Antibody recognition of the flagellar chaperone FliS: a case study in side-chain replacement

The target is the flagellar protein FliS from a member of the Rhodospirillaceae, and the sequence used may be one domain of it. FliS proteins are best known as chaperones that bind flagellin before its export. The binder is an antibody Fv, a heavy-chain variable domain (H:) paired with a light-chain variable domain (L:). All structures and outcomes described here are computed predictions; no assay has measured binding.

Target sequence: MTNVAKALQAYGVARRAQPPLKVLVEVYDAVLTQVARAKVARVENRREDEFKCLSKATNILTEMDANLNRRDPDALAMTETLSRYYQTVIVQAHTAFRTKGDAGLDRYSSVHRQVLVMRDAWANLAGEPPLTAQEPHQEAVAG

Starting design: VH: EVQLQESGPSLVKPSQTLSLTCSVTGVSITSGFWNWIRKFPGNKFEYMGYISYDGDTDYNPSLKSRISFTRDTSKNQFYLKLNSVTTEDTATYYCAIGTLDIWGAGTTVTVSS VL: DVVMTQSPVSLPVSLGDQASISCRSSQSLVFMEEFIYLHWFLQKPGQSPKLLIYKASNRFSGVPDRFSGSGSGTDFTFKISRVEAEDLGVYFCFQDLHYPQTFGGGTKLEIK

Predicted structure:
């Protein structure tokens, strides 16, 4: 089982309430949408809307980090890996907001791609198709 | 199984406040995003906005001055209030989860004096 | 707001025919040259809308493979390879990239 797969299992166990996997995928889809809208708002010079969309995205990611089960010793290493991932994405989103010009737009695109990896991993567990055009390749063992 | 059901008055007079309830079963409203959409006569849909898992709201700018969403997590319900209605607010009102993949049955509201 | 224009408004077909519905947006719905924020719904008579296709070409869970979506930029197409009686109703396109989100005006699929 890859590190990502183990982390996703730990996340599913760690939720205080365990919603249907479809609902969890929808929460990740909301992050993707808010990041995309933040970028569109930036292009259209709508900075208040950009900040609103960014804040909605980072609040979701912050709550997902906060809902990780840090008391289960069997999941601790995976939980810490996921927490670092969420914190990294949150920082990158804030950096995108503060970065001027095309570099800021590129940073929004990078954030969207990183969230998409996690969204598609959850969709796979839920039996739903990925959003990426690429078919998953069989990867080397160990992540 | 996630299910949503709208309820409220079928007739509201102009200038009054329209109040609707969406009752949710199969999942807690403290998880996910909870939307209101309306369909006008003539097959015109309008996305109205959402209330999130933590109570944050987002409204269509065309409605922002008149609309508010609230929730009651103990009843697993979320609510729409639309102030100062006119006959142009006559529509079928729907609630939906997430990216609109599951909808309630809809409730028809007529605004007429 | 982004205007979503569907054609035709009404599409009469015989059972077993292919059906094709067009949706055109007033702005591009493509994010990062790859991700398309265009979705298709069906509302059957007396029922609520049901999601069929999301992100232009992905069938939602439980949707038969006779339904498909394609397109990019501002021009999108929804197709049914072989129309069945249960497919009758009004089809809507919907975009959620641009704020506020907007729907197309609908295409009624009906029997000749």
């Amino acid at each position: 089982m890859t590190n990502v797969a183990k982390a996703l299992q730990a996340y599913g166990v760690a939720r205080r309430a365990q919603p249907p996997l479809k609902v969890l995928v929808e929460v990740y889809d909301a992050v993707l949408t808010q990041v995309a809208r933040a970028k569109v708002a930036r292009v259209e010079n709508r900075r208040e809307d950009e900040f609103k969309c960014l804040s909605k995205a980072t609040n979701i990611l912050t709550e997902m980090d906060a809902n990780l089960n840090r008391r289960d010793p069997d999941a601790l290493a995976m939980t810490e890996t996921l927490s670092r991932y969420y914190q990294t994405v949150i920082v990158q989103a804030h950096t995108a907001f503060r970065t001027k010009g095309d570099a800021g737009l590129d940073r929004y695109s990078s954030v969207h791609r990183q969230v998409l990896v996690m969204r598609d991993a959850w969709a796979n567990l839920a039996g739903e198709p990925p959003l990426t055009a690429q078919e998953p390749h069989q990867e080397a063992v160990a992540g | 199984e996630v299910q949503l059901q709208e309820s409220g008055p079928s007739l509201v007079k102009p200038s009054q406040t329209l109040s609707l309830t969406c009752s949710v079963t199969g999942v807690s409203i403290t998880s996910g995003f909870w939307n209101w959409i309306r369909k006008f006569p003539g097959n015109k849909f309008e996305y109205m906005g959402y209330i999130s898992y933590d109570g944050d709201t987002d409204y269509n700018p065309s409605l922002k001055s008149r609309i508010s969403f609230t929730r009651d997590t103990s009843k697993n319900q979320f609510y729409l209030k639309l102030n100062s209605v006119t006959t142009e607010d006559t529509a079928t009102y729907y609630c939906a989860i997430g990216t609109l993949d599951i909808w309630g049955a809809g409730t028809t509201v007529t605004v007429s004096s | 707001d982004v205007v979503m224009t569907q054609s035709p408004v009404s599409l009469p077909v015989s059972l077993g025919d292919q059906a094709s519905i067009s949706c055109r947006s007033s702005q591009s719905l493509v994010f990062m040259e790859e991700f398309i924020y265009l979705h298709w719904f069906l509302q059957k008579p007396g029922q609520s809308p049901k999601l069929l296709i999301y992100k232009a070409s992905n069938r939602f869970s439980g949707v038969p493979d006779r339904f498909s979506g394609s397109g990019s930029g501002t021009d999108f197409t929804f197709k049914i390879s072989r129309v069945e009686a249960e497919d009758l109703g009004v089809y809507f396109c919907f975009q959620d990239l641009h704020y506020p989100q907007t729907f197309g005006g609908g295409t009624k699929l009906e029997i000749k």

Residues are numbered sequentially along each chain as shown, not by an antibody numbering scheme. The modelled site is mostly helical. The heavy chain lies over target residues Val23, Glu26 and Ala30 and over a second stretch from Lys52 to Glu63. The light chain covers Ala36 to Val40, reaches His112 and Leu116, and touches the loop around Pro129 and Leu131. The surface therefore mixes greasy patches with charges of both signs. Each variant below is built from the running best, which at first is the starting design.

The first variant is H:p.Thr99Asp + L:p.Gln101Tyr. Compared with the running best, it is predicted to reduce affinity for the target, so the starting design stands. H:Thr99, in CDR-H3, makes only slight contact with target Glu26 and Asp29, while L:Gln101, in CDR-L3, rests on target Arg37. Neither new side chain is placed confidently by the model. An aspartate facing two acidic residues may well be repelled, but the two mutations are made together and their effects cannot be separated.

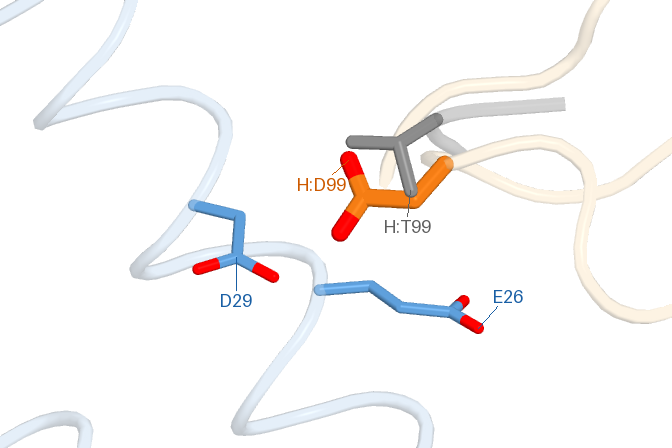
H:p.Thr99Asp near target Glu26 and Asp29, with the old side chain in gray, the new one in orange and the target's residues in blue. Here and below, any dashes link polar atoms that lie close in one sampled model; the description keeps to bonds found in a majority of the models.

The next variant, L:p.Tyr37Ile, changes a CDR-L1 residue. As far as binding the target goes, the mutation is predicted to be detrimental, and it is not carried forward. In the running best, L:Tyr37 packs against target Ala36 and hydrogen-bonds to target His112. The position of the isoleucine is uncertain, but its side chain cannot form a hydrogen bond. Losing that polar partner for His112 is a likely part of the cost.

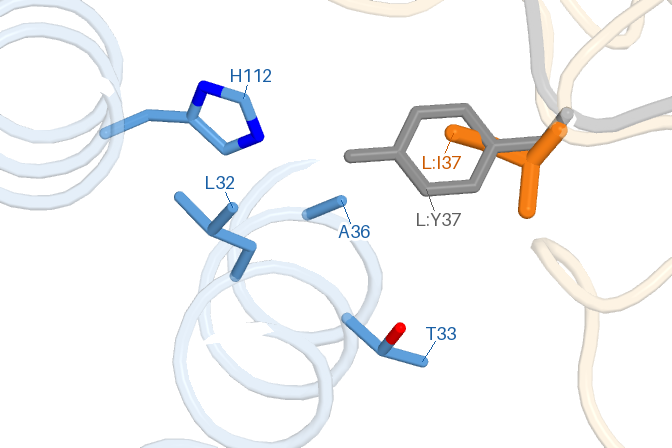
L:p.Tyr37Ile, shown with target Leu32, Thr33, Ala36 and His112.

H:p.Phe33Ile alters CDR-H1 where it meets the helices. Its expected consequence for complex formation is a loss, and the running best is unchanged. H:Phe33 lies against target Ala30 and Ile60, a nonpolar patch. Isoleucine is also nonpolar, so greasiness alone is not enough here; the flat, larger aromatic ring probably fills the space better. The model offers no reliable placement for the replacement.

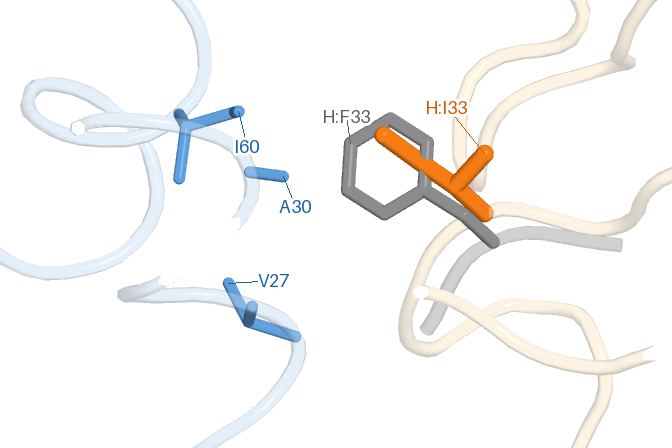
H:p.Phe33Ile laid onto the earlier design's pose, with target Val27, Ala30 and Ile60.

L:p.Leu97Thr is a mutation in CDR-L3. With it in place, the binder is predicted to underperform the running best, which is kept. L:Leu97 packs on target Ala36 and Val40, both nonpolar. Threonine is shorter and carries a hydroxyl group, so it is probably a poorer match for this patch, although its modelled position is too uncertain to show which contacts survive.

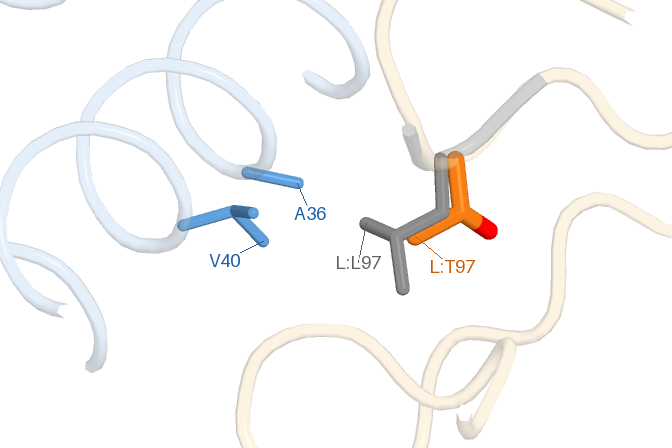
L:p.Leu97Thr laid onto the earlier design's pose, with target Ala36 and Val40.

H:p.Phe33Tyr + L:p.Asp96Ser returns to the CDR-H1 aromatic and adds a change in CDR-L3. This variant plausibly binds the target worse, by prediction, and the starting design remains the reference. H:Phe33 has the same nonpolar neighbours as before, target Ala30 and Ile60. L:Asp96 hydrogen-bonds to target Arg37 through its backbone, a contact that serine could in principle also make. Tyrosine keeps the ring but brings a hydroxyl group to a greasy patch, which may be unwelcome. With both residues changed and neither confidently placed, the loss cannot be assigned to one of them.

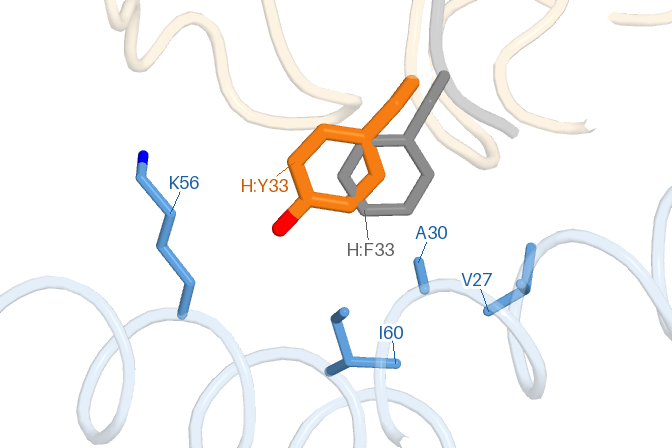
H:p.Phe33Tyr laid onto the earlier design's pose, with target Val27, Ala30, Lys56 and Ile60.

H:p.Ser31Asp + H:p.Asp54Ala changes CDR-H1 and CDR-H2 together. Compared with the running best, the pair is predicted to reduce affinity for the target, and neither mutation is retained. H:Ser31 packs on target Pro19. H:Asp54 sits close to target Glu63, where two negative charges face each other. Removing that clash might be expected to help, yet the pair does worse. One possibility is that a charged aspartate suits the proline surface poorly, but the new side chains are not resolved with confidence and the contacts do not settle the matter.

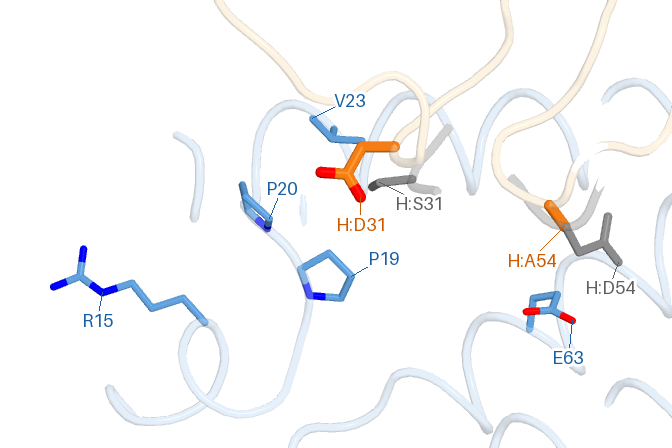
H:p.Ser31Asp + H:p.Asp54Ala, with target Arg15, Pro19, Pro20, Val23 and Glu63.

L:p.Phe31Trp enlarges an aromatic residue in CDR-L1. As far as binding the target goes, the mutation is predicted to be detrimental, so phenylalanine stays. L:Phe31 packs against target Ala36, Lys39 and His112. The tryptophan has no dependable modelled position. Its greater bulk may simply not fit among these residues.

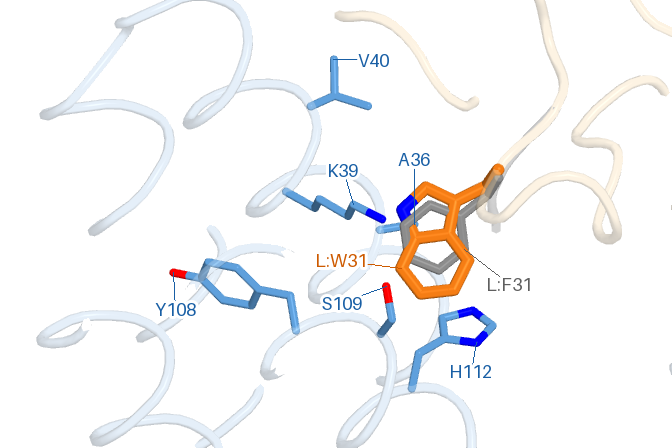
L:p.Phe31Trp, with target Ala36, Lys39, Val40, Tyr108, Ser109 and His112.

H:p.Asp58Gln + H:p.Ile97Ala pairs a CDR-H2 mutation with one in CDR-H3. The consequence for complex formation is a predicted loss, and the running best is still the starting design. H:Asp58 forms a salt bridge with target Lys52 and packs on target Lys56, while H:Ile97 packs on target Val23. Glutamine has no charge with which to form a salt bridge, and alanine offers much less nonpolar surface. Either change could contribute; the variant does not say which matters more, and the model places neither new residue with confidence.

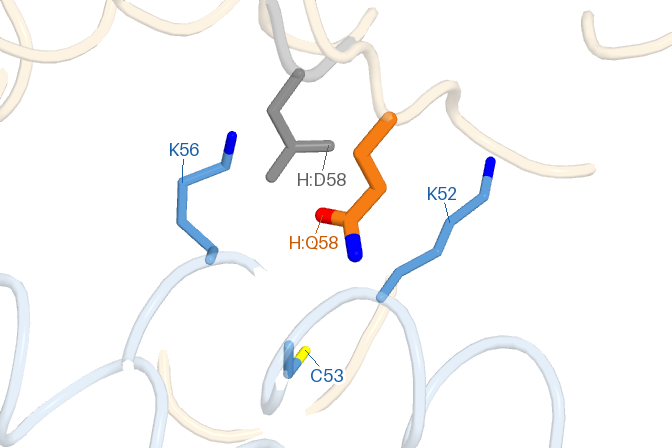
H:p.Asp58Gln, with target Lys52, Cys53 and Lys56.

H:p.Tyr53Phe + L:p.Asn58His joins a CDR-H2 mutation to one in CDR-L2. With both in place, the binder is predicted to outperform the running best by a wide margin, and the pair becomes the new running best. H:Tyr53 packs on target Ile60 and Glu63 and hydrogen-bonds to the backbone of Ile60; H:Phe53 gives up the hydrogen bond but keeps the packing. L:Asn58 makes only slight contact with target Pro130 and Leu131, whereas L:His58 packs on target Pro129 and hydrogen-bonds to the backbone of Pro130. Elsewhere, H:Asp54 now packs on target Glu63, while H:Tyr50 loses its contacts with target Lys56 and L:Gln101 no longer packs on Arg37. The firmer hold on the proline-rich loop is a plausible source of the improvement, but the two mutations are never tested apart.

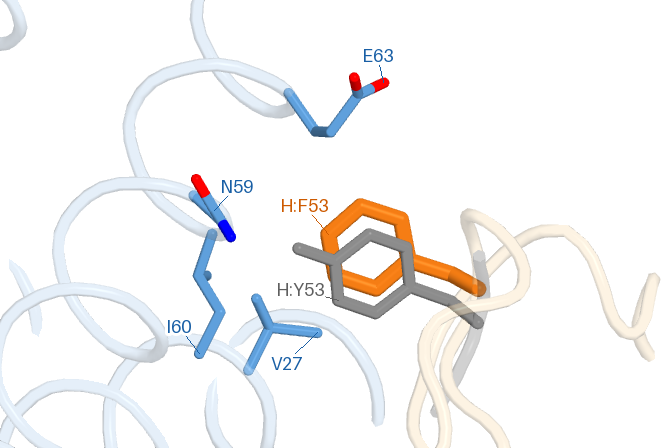
H:p.Tyr53Phe, with target Val27, Asn59, Ile60 and Glu63.

L:p.Phe31Ile revisits CDR-L1 in this new background. The variant plausibly binds the target better, by prediction, and it is carried forward. L:Phe31 packs on target Ala36, Lys39 and His112. L:Ile31 keeps the first two, adds Val40, and hydrogen-bonds to Lys39 through its backbone. The neighbouring L:Met32 gains packing on target Val35, Ala36 and Lys39 but loses Arg113. There are costs on the heavy chain: H:Asp58 loses its salt bridge with target Lys52, and H:Thr57 loses a backbone hydrogen bond to Lys56. A smaller aliphatic side chain probably lets this part of the light chain settle more closely on the helix.

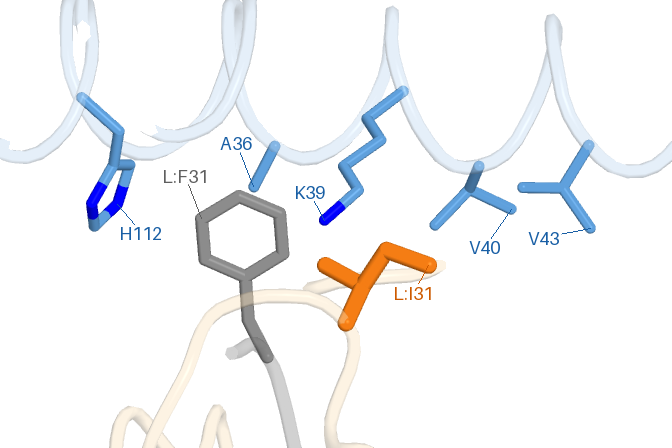
L:p.Phe31Ile, with target Ala36, Lys39, Val40, Val43 and His112.

H:p.Asp54Arg reverses a charge in CDR-H2. Compared with the running best, it is predicted to preserve affinity for the target, with no clear change, and it is not adopted. H:Asp54 is close to target Glu63, packing on it despite the like charge. H:Arg54 also packs there and carries the opposite charge, which should be more agreeable. However, H:Asp56 loses its salt bridge with target Lys56, and this may offset the benefit.

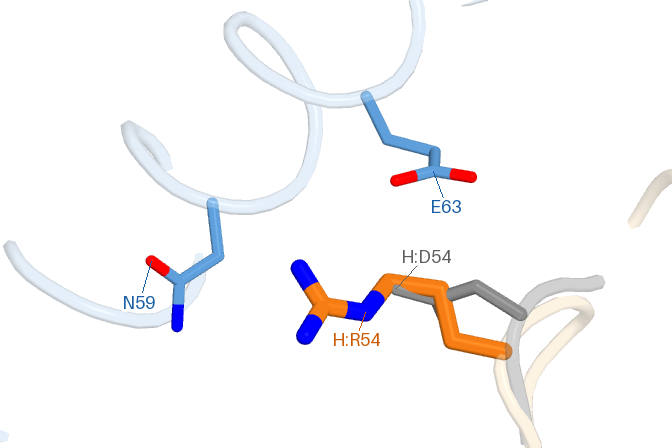
H:p.Asp54Arg, with target Asn59 and Glu63.

H:p.Asp54Tyr puts an aromatic residue at the same position. As far as binding the target goes, this mutation is predicted to be beneficial, and it joins the running best. Where H:Asp54 packs only on target Glu63, H:Tyr54 packs on Asn59, Ile60 and Glu63. Like arginine, tyrosine removes the negative charge, so that alone does not explain the gain. The wider packing surface, including nonpolar Ile60, is the likelier reason.

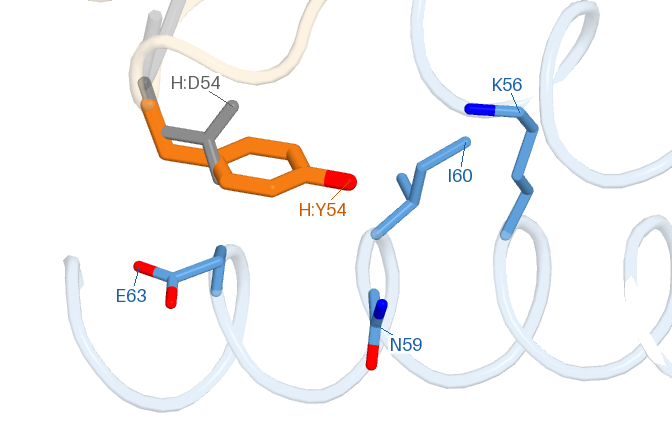
H:p.Asp54Tyr, with target Lys56, Asn59, Ile60 and Glu63.

L:p.Ile31Val trims the CDR-L1 side chain slightly. Its expected consequence for complex formation is no real difference, and isoleucine is kept. L:Ile31 packs on target Ala36, Lys39 and Val40 and hydrogen-bonds to Lys39 through its backbone; L:Val31 retains only the packing on Ala36. L:His58 also loses its packing on target Leu131. The contacts would suggest a weaker complex, so they do not explain the even result.

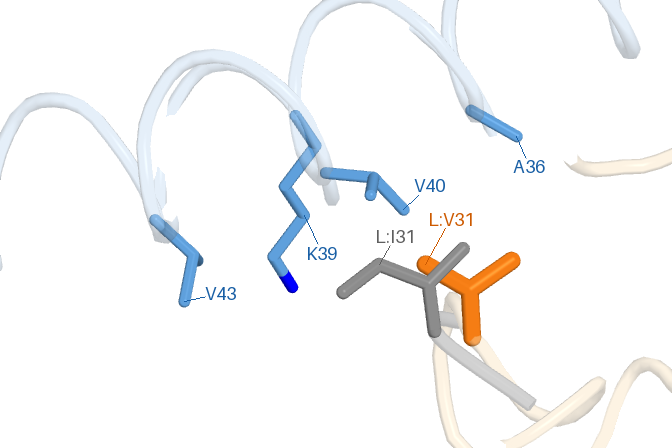
L:p.Ile31Val, with target Ala36, Lys39, Val40 and Val43.

H:p.Asp56Glu lengthens an acidic side chain in CDR-H2. With it in place, the binder is predicted to match the running best, which does not change. H:Asp56 forms a salt bridge with target Lys56. H:Glu56 instead hydrogen-bonds to target Asn59, while H:Asp58 takes up a salt bridge with Lys56. That exchange of polar contacts probably accounts for the balance.

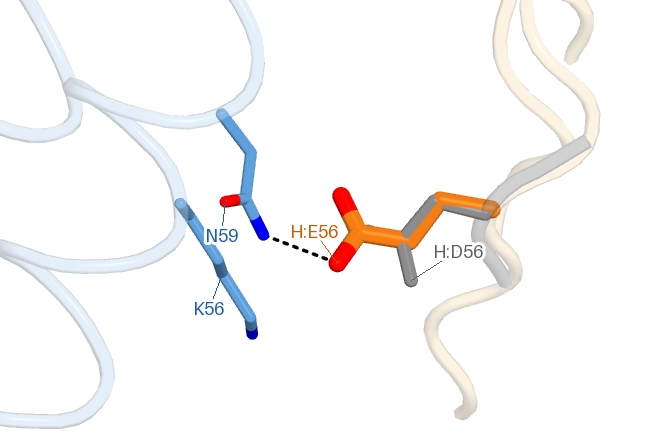
H:p.Asp56Glu, with target Lys56 and Asn59.

H:p.Gly98Ala + L:p.Tyr54Gln combines a small CDR-H3 change with a framework mutation in the light chain. This variant plausibly binds the target about the same, by prediction, and is not carried forward. H:Gly98 makes only slight contact with target Glu26, whereas H:Ala98 packs on it. L:Tyr54 packs on target Leu131; L:Gln54 makes only faint contact with Leu131 and Arg119. A small gain on one side may offset a small loss on the other, though the pair does not isolate either.

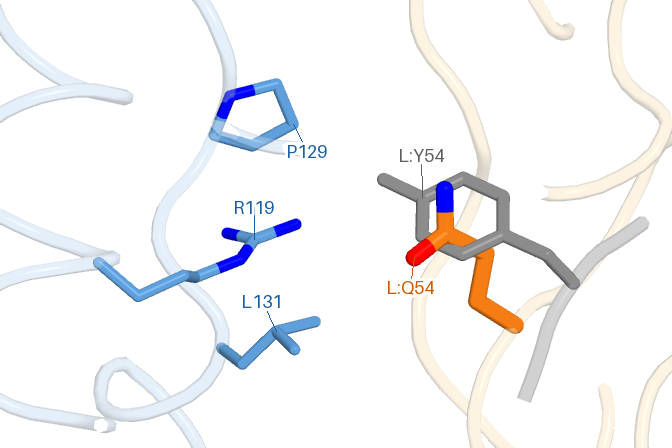
L:p.Tyr54Gln, with target Arg119, Pro129 and Leu131.

The overall best is therefore the starting design carrying H:p.Tyr53Phe, H:p.Asp54Tyr, L:p.Phe31Ile and L:p.Asn58His. It is predicted to bind far better than the start, and its modelled interface is confident.

Final design: VH: EVQLQESGPSLVKPSQTLSLTCSVTGVSITSGFWNWIRKFPGNKFEYMGYISFYGDTDYNPSLKSRISFTRDTSKNQFYLKLNSVTTEDTATYYCAIGTLDIWGAGTTVTVSS VL: DVVMTQSPVSLPVSLGDQASISCRSSQSLVIMEEFIYLHWFLQKPGQSPKLLIYKASHRFSGVPDRFSGSGSGTDFTFKISRVEAEDLGVYFCFQDLHYPQTFGGGTKLEIK

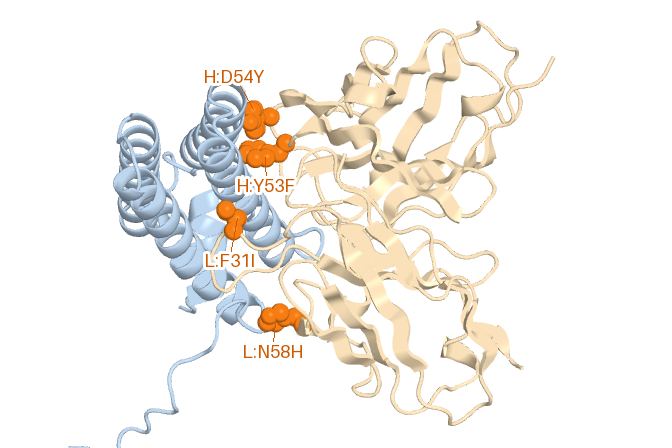
The whole final complex, with the target in pale blue, the binder in pale orange and the side chains that differ from the start as orange spheres.

What this target wants from a binder, as far as the predictions go, is a nonpolar core with well-placed polar contacts around it. On the heavy chain, they favor phenylalanine at H:33 against target Val27, Ala30 and Ile60: isoleucine does worse, and tyrosine does worse in a pair. Beside it, H:Phe53 and H:Tyr54 spread aromatic surface over target Ile60 and Glu63. Tyrosine at H:54 is favored over both aspartate and arginine, while the case for phenylalanine at H:53 rests on a pair. Acidic residues at H:56 and H:58 suit target Lys52 and Lys56. Aspartate and glutamate serve equally at H:56; the evidence against an uncharged H:58 comes only from a paired variant.

On the light chain, the predictions favor a medium-sized aliphatic residue at L:31, where isoleucine and valine are about equal and tryptophan fares worse in the original background. They also favor leucine at L:97 against target Ala36 and Val40, and tyrosine at L:37, which both packs and hydrogen-bonds to target His112. Histidine at L:58 is a promising partner for the loop at target Pro129 to Leu131, though its share of the gain is unproven. L:54 appears more tolerant. The changes to avoid are shortening or adding polarity to the side chain at L:97, and replacing the tyrosine at L:37 with an aliphatic residue. Adding acid near target Glu26 and Asp29 is also best avoided, though more tentatively, since that mutation was tried only alongside another.